Engineer: The surface to cover is a loop and a neighboring helical stretch, rich in phenylalanines and dotted with lysines, on thioredoxin domain-containing protein 17 from Triatominae.

The target is: MLVKSQTVSDYEGFQKIIKNLEDKGESAVLIISGSRDETGKSWCPDCVKGIFFFFVNNKPFYAEPVVEKYLSTKITKHLNLVRIELEYHYFKDPKNPFRTSSKVRLTRIPTLMFWPGIKRLEENECGNDELLDLFFEDYIS

The starting minibinder, 65 residues long, is: QMFNPSEEDVAAVREFLRLSEAGDEAGAREVMRRQAAKSGNAFLREFLAPNADIVIEDDRRKRAQ

Co-folded model of the target and the binder:
């Protein structure tokens, strides 16, 4: 499997994984999203309602399943993926370290970003195949 | 195709949003159920309709605030 993923639910877990990768001289892609229940559905009602609005306005795919399909079908090189799945109240807390960190500066979910690096996609951008191709350009054929 | 909804699909989802925001939860559920039963759009049938209750419940919560 070319994509090696690890999942965390808070900043401390994120820091431990990132320190381990940095000690090995390895980079990562972060995907920051809402936590999911046993059926795979996210708690994020605003994200779900936003997809209904996107449908009405004739806009592209909702992002999270598009990203998952992209990762499983398009990646041709080894990629460290860090899945950050946040509980609703944690995400909404303005003091949570993902929001206050100068390097993460979380504002919206889903967020795709390189670590280290400046490449970043947010919300519906994560569901755009052309933007995903640019974001992942060094990892696809 | 998946992102090419009919005008009827779009109108039904727009009406769903209006009914939900107005507090007509039964009407909102019925609009989505009816459209899902006849729509040729897989995204509407397989994602929107099953998640309609999340939107309805969120709108209810916001009205109670």
């Amino acid at each position: 499997m070319l994509v090696k993923s690890q999942t965390v639910s808070d900043y401390e877990g994120f820091q431990k994984i990132i320190k381990n990768l940095e000690d090995k001289g390895e980079s990562a892609v972060l995907i920051i999203s809402g936590s999911r229940d046993e059926t795979g559905k996210s708690w994020c009602p605003d994200c779900v309602k936003g997809i209904f609005f996107f449908f009405v306005n004739n806009k592209p795919f909702y992002a999270e399943p598009v990203v998952e399909k992209y990762l499983s079908t398009k990646i041709t090189k080894h990629l460290n993926l860090v899945r950050i799945e946040l509980e609703y109240h944690y995400f909404k807390d303005p003091k949570n370290p993902f929001r206050t960190s100068s390097k993460v500066r979380l504002t919206r979910i889903p967020t795709l970003m390189f670590w280290p690096g400046i490449k970043r996609l947010e919300e519906n951008e994560c569901g755009n195949d052309e933007l995903l191709d640019l974001f992942f350009e060094d990892y696809i054929s | 195709q998946m992102f090419n909804p009919s005008e009827e699909d779009v109108a039904a989802v727009r009406e769903f949003l209006r009914l939900s925001e107005a507090g007509d939860e039964a009407g909102a559920r019925e609009v989505m159920r009816r459209q899902a039963a006849k729509s040729g759009n897989a995204f509407l049938r397989e994602f929107l309709a099953p998640n309609a209750d999340i939107v309805i419940e969120d709108d209810r919560r916001k009205r109670a605030q």

Analyst: All the structures and binding effects we discuss are computed, not measured. The starting binder has no reliable placement on the target, so its contacts are unknown.

Engineer: Should V55I, in binder helix 4, go into the affinity-maturation round?

Analyst: It's optional; predicted binding seems unaffected. With the extra carbon, placement is still uncertain. The starting design remains our template, the best so far, on which each variant is built.

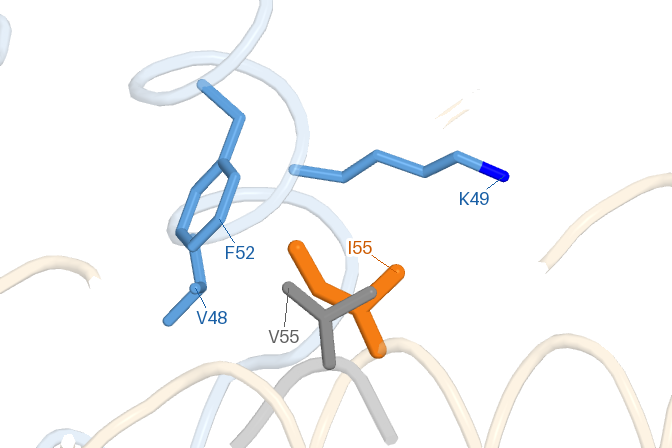
V55I near target V48, K49 and F52, with the old side chain gray, the new one orange and target residues blue. The close-ups each come from a single predicted structure, whose polar contacts are dashed; some don't hold up in repeat predictions, and the text doesn't count them.

Engineer: Does the L48I variant, altered in helix 3, hold onto the target as well as before?

Analyst: Yes, about as well, by prediction. Moving the side chain's branch point doesn't settle the pose, and the template stays.

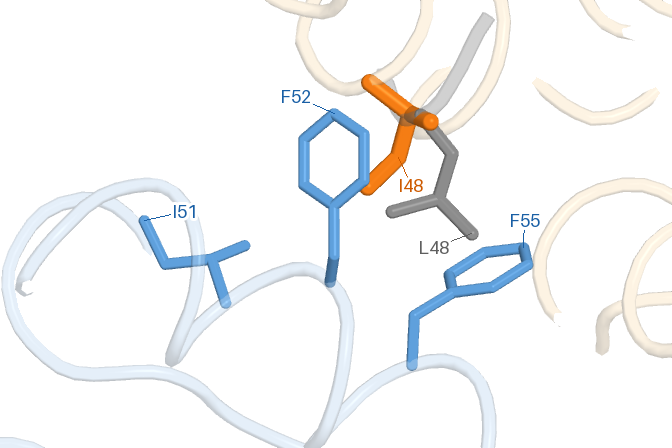
L48I with target I51, F52 and F55.

Engineer: Does binding survive I54A, in helix 4, intact?

Analyst: Yes, modelled binding is about the same. Trimming the side chain leaves the placement unresolved, so it isn't adopted.

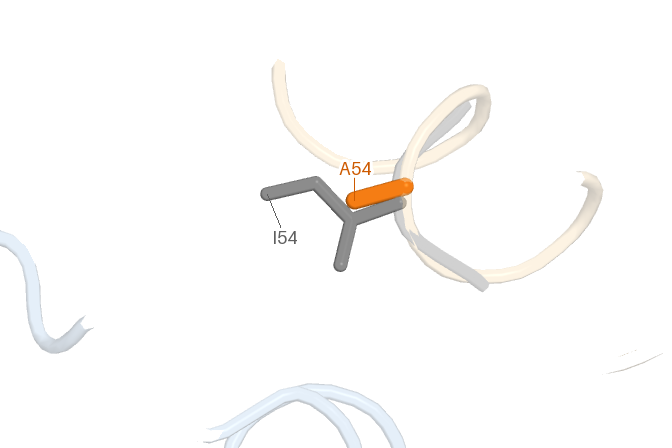
I54A, with the old binder overlaid on the new pose.

Engineer: Should F3G, in the binder's opening loop, go forward?

Analyst: It's optional; computed binding hardly moves. Glycine makes no consistent target contact, and the template keeps F3.

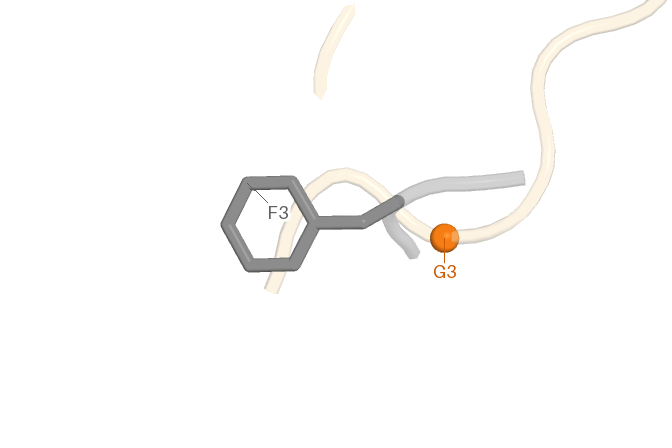
F3G, with the old binder overlaid on the new pose.

Engineer: F47Y changes a helix 3 residue with no established contacts. Does that variant hold on as well?

Analyst: Yes, and it's predicted to hold better. Tyrosine adds a hydroxyl but only grazes target G40, so the contacts don't explain the gain. F47Y joins the template.

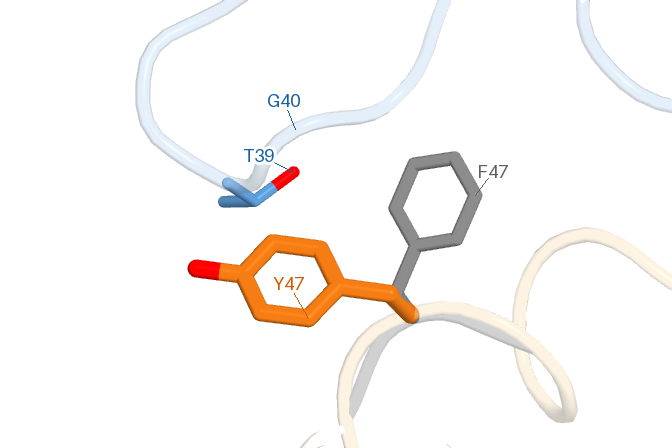
F47Y with target T39 and G40.

Engineer: Binder I54 now rests against target K41, P45 and V48. Does binding survive I54T?

Analyst: Yes, and predicted binding improves greatly. Threonine still meets target P45 and V48, and hydrogen-bonds to the backbone of target S42. Binder Y47 gains target P65, binder N51 gains target F52, and binder D58 forms a salt bridge with target K49. Meanwhile, binder L17 and E21 leave that lysine, and binder R14 stops packing against target V56.

The hydroxyl probably anchors helix 4 to the target loop, which alanine cannot do, though I54A belongs to an earlier template. I54T is kept.

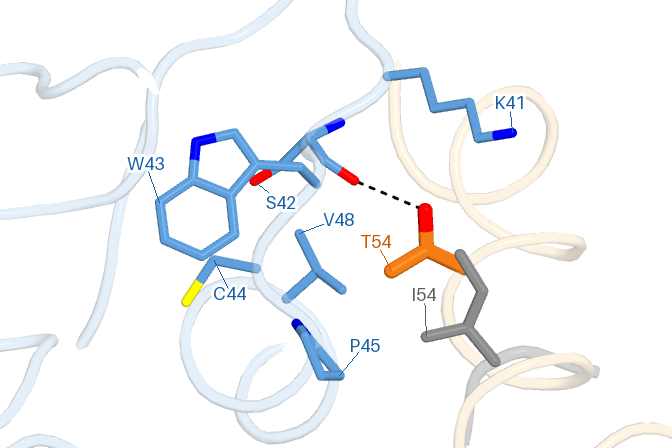
I54T with target K41, S42, W43, C44, P45 and V48.

Engineer: Binder P50, in a loop, brushes target T39 and K41. Should P50L go into maturation?

Analyst: No; it's expected to undermine binding severely. Leucine finds no lasting contact, binder N51 loses its hydrogen bonds to the backbone of target G40 and S42, and binder Y47 leaves target P65. New contacts with target K41 and K49 don't compensate. Proline's rigidity may position its neighbor N51.

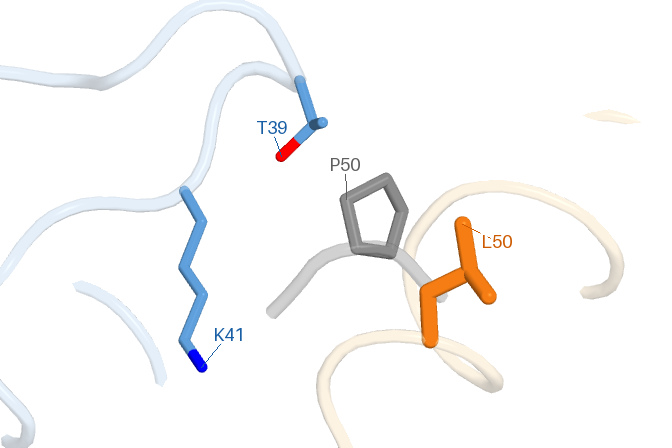
P50L with target T39 and K41.

Engineer: Binder L48 now lies against target I51, F52 and F55. Does L48I hold on as well in this template?

Analyst: Yes, and even better, by prediction. Isoleucine keeps those partners, while binder D58 adds packing against target K49. Its shape may fit this hydrophobic patch better once F47Y+I54T is present, so a neutral substitution can deserve another look. L48I is carried forward.

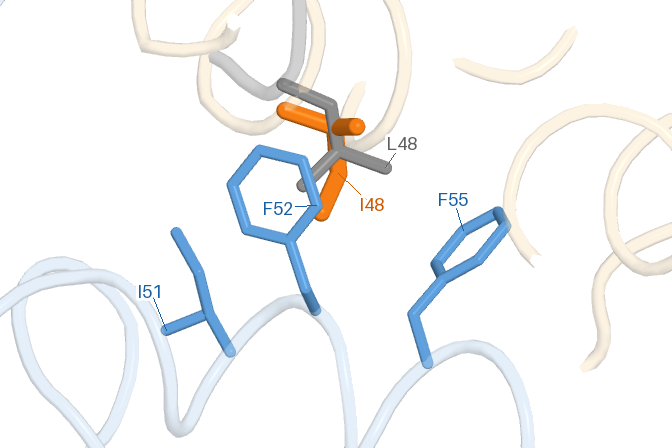
L48I with target I51, F52 and F55.

Engineer: Binder V55 now contacts target K49 and F52. Does binding survive V55I here?

Analyst: No, modelled binding weakens sharply, and the placement becomes unreliable. The extra carbon may crowd a fitted interface, a cost that wouldn't show in the unsettled starting design.

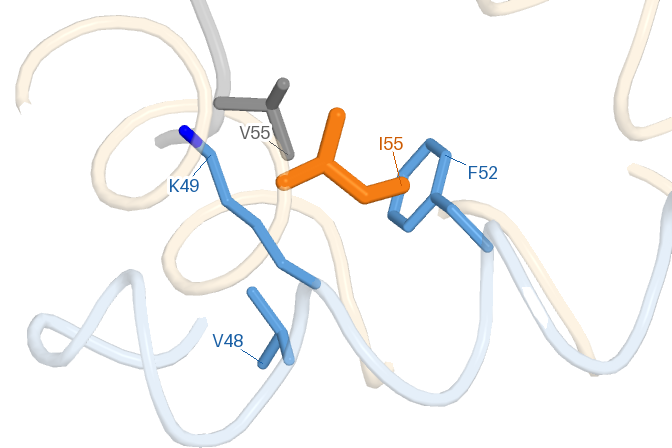
V55I with target V48, K49 and F52.

Engineer: Binder F3 leans on target K69. Should F3I go forward?

Analyst: No; it's predicted to reduce binding. Isoleucine only skims that lysine. In this pose, a broad ring probably covers the lysine's hydrocarbon stem better, whereas the neutral F3G has no defined interface to disturb.

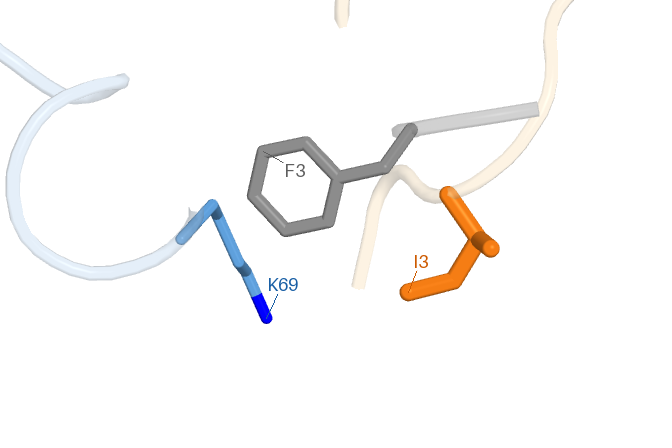
F3I with target K69.

Engineer: Binder L17, in helix 1, sits against target F52 and F53. Does L17V hold on as well?

Analyst: No, its computed hold is far weaker. Valine makes no stable contact, and binder R14 loses its hydrogen bond to the backbone of target V56. Valine is likely too short to reach the rings.

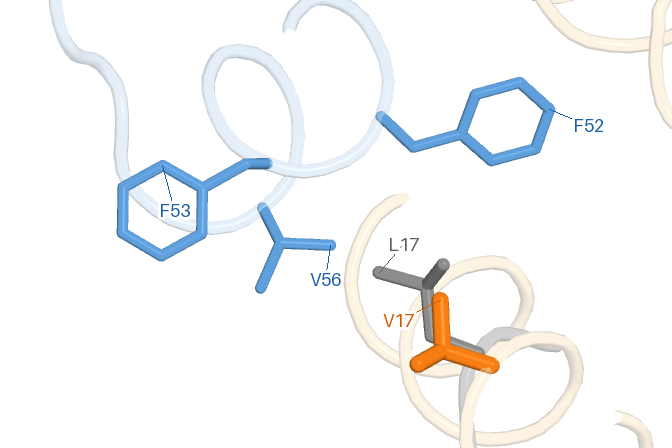
L17V with target F52, F53 and V56.

Engineer: Binder D58, in helix 4, touches target P45 and K49, forming a salt bridge with the latter. Does binding survive D58N?

Analyst: No, predicted binding falls steeply. Asparagine keeps target P45 and hydrogen-bonds to target D46, but the salt bridge goes. Although helix 1 gains contacts, binder Y47, I48 and T54 lose their links to target P65, I51 and S42, respectively. The negative charge probably keeps the binder aligned.

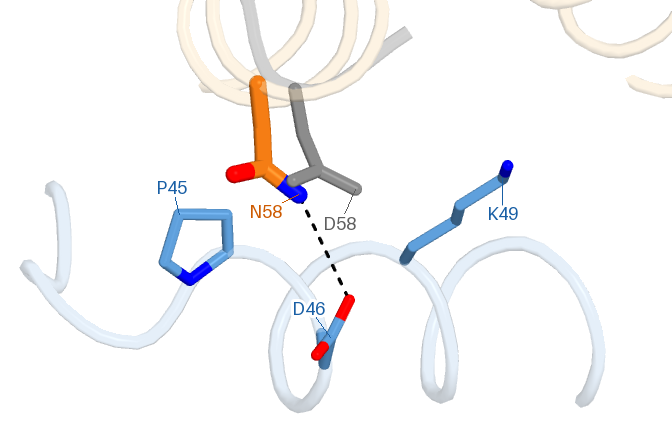
D58N with target P45, D46 and K49.

Engineer: Binder P50 now rests on target G40. Should P50Y enter maturation?

Analyst: No; expected binding is much poorer. Tyrosine finds no steady partner, and packing against target K69 and K49 is reduced, though binder V13 gains target F52. As with leucine, losing proline's backbone constraint is a plausible cause.

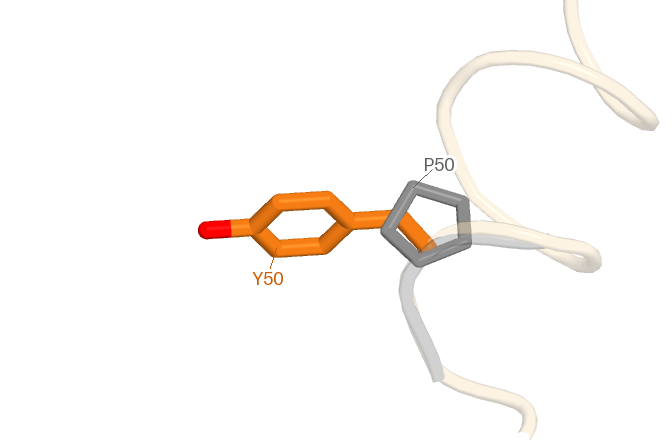
P50Y, with the old binder overlaid on the new pose.

Engineer: Binder D53, in helix 4, just grazes target K41. Does D53T hold on as well?

Analyst: No, it's modelled to hold far less well, with no dependable pose. So faint a contact doesn't explain that. Aspartate might stabilize the start of the helix or attract the lysine from a distance.

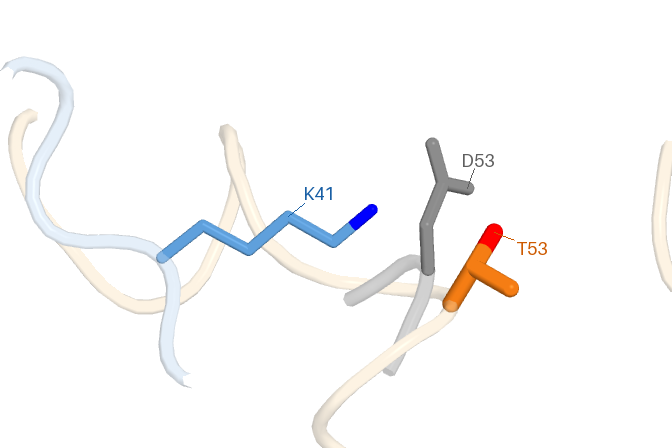
D53T with target K41.

Engineer: Binder loop residue N51 hydrogen-bonds to the backbone of target G40 and S42, and touches target K41, V48 and F52. Does binding survive N51H?

Analyst: No, computed binding drops heavily, and the pose becomes uncertain. Histidine's larger ring probably can't reproduce the amide's hydrogen-bond geometry.

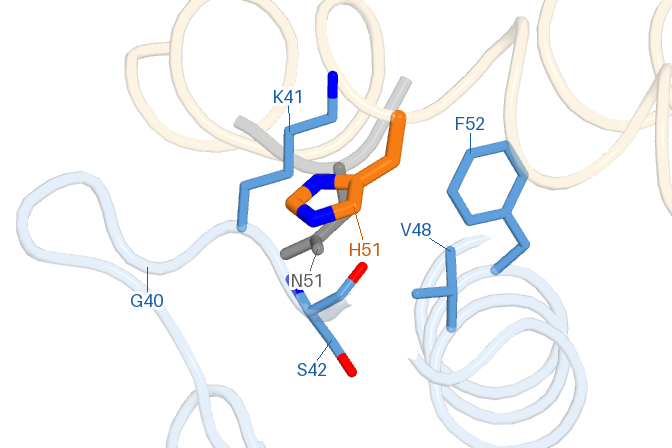
N51H with target G40, K41, S42, V48 and F52.

Engineer: Binder N41, in another loop, meets target F55. Should N41V go forward?

Analyst: No; it's predicted to damage binding badly, leaving no trustworthy placement. Valine might seem suited to an aromatic neighbor, but this loop may need a backbone shape that asparagine adopts more easily.

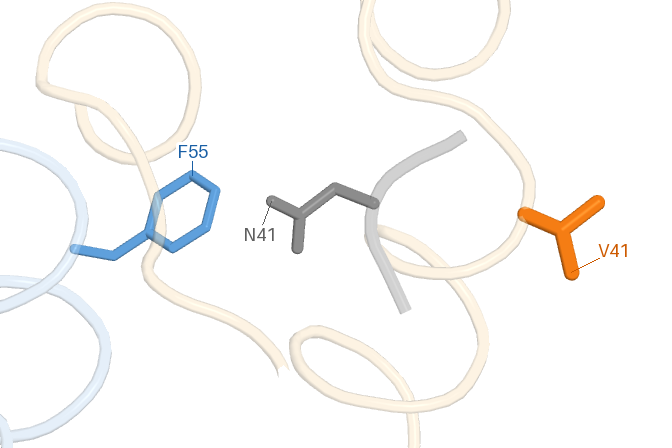
N41V with target F55.

Engineer: Binder D9, in helix 1, also lies against target F55. Does D9L hold on as well?

Analyst: No, its predicted hold is much weaker. Leucine still touches that ring, but binder L44 loses it and binder I48 loses target I51. A new salt bridge between binder K62 and target D46 doesn't compensate. Leucine may disrupt how helix 3 sits on the patch.

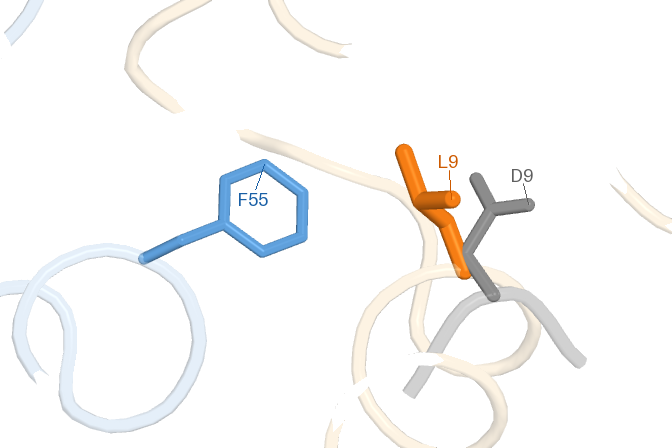
D9L with target F55.

Engineer: Which design is best overall?

Analyst: The template carrying F47Y+L48I+I54T. It has a confidently modelled interface and is predicted to bind far better than the start.

Its sequence is: QMFNPSEEDVAAVREFLRLSEAGDEAGAREVMRRQAAKSGNAFLREYIAPNADTVIEDDRRKRAQ

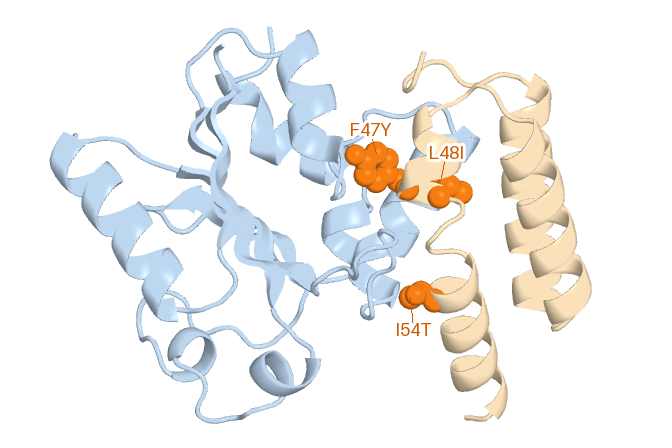
The final complex, with the target pale blue, the binder pale orange and the side chains that differ from the start as orange spheres.

Engineer: What does this target want from a binder?

Analyst: The predictions favor a closely fitted hydrophobic cover over target I51, F52, F53, F55 and V56. On the binder, that means leucine's reach at 17, isoleucine at 48 and compact valine at 55, supported by V13, F16, F43 and L44. At the edge, the rings of binder Y47 and F3 meet target P65 and K69.

They also favor precise polar anchors: binder N51's amide and T54's hydroxyl for the target backbone around G40 and S42, and binder D58's negative charge for target K49. Binder P50, N41, D53 and D9 are best retained, probably for local shape. The predictions argue against neutralizing D58, enlarging N51 or V55, or making a polar residue hydrophobic merely because a target phenylalanine is nearby.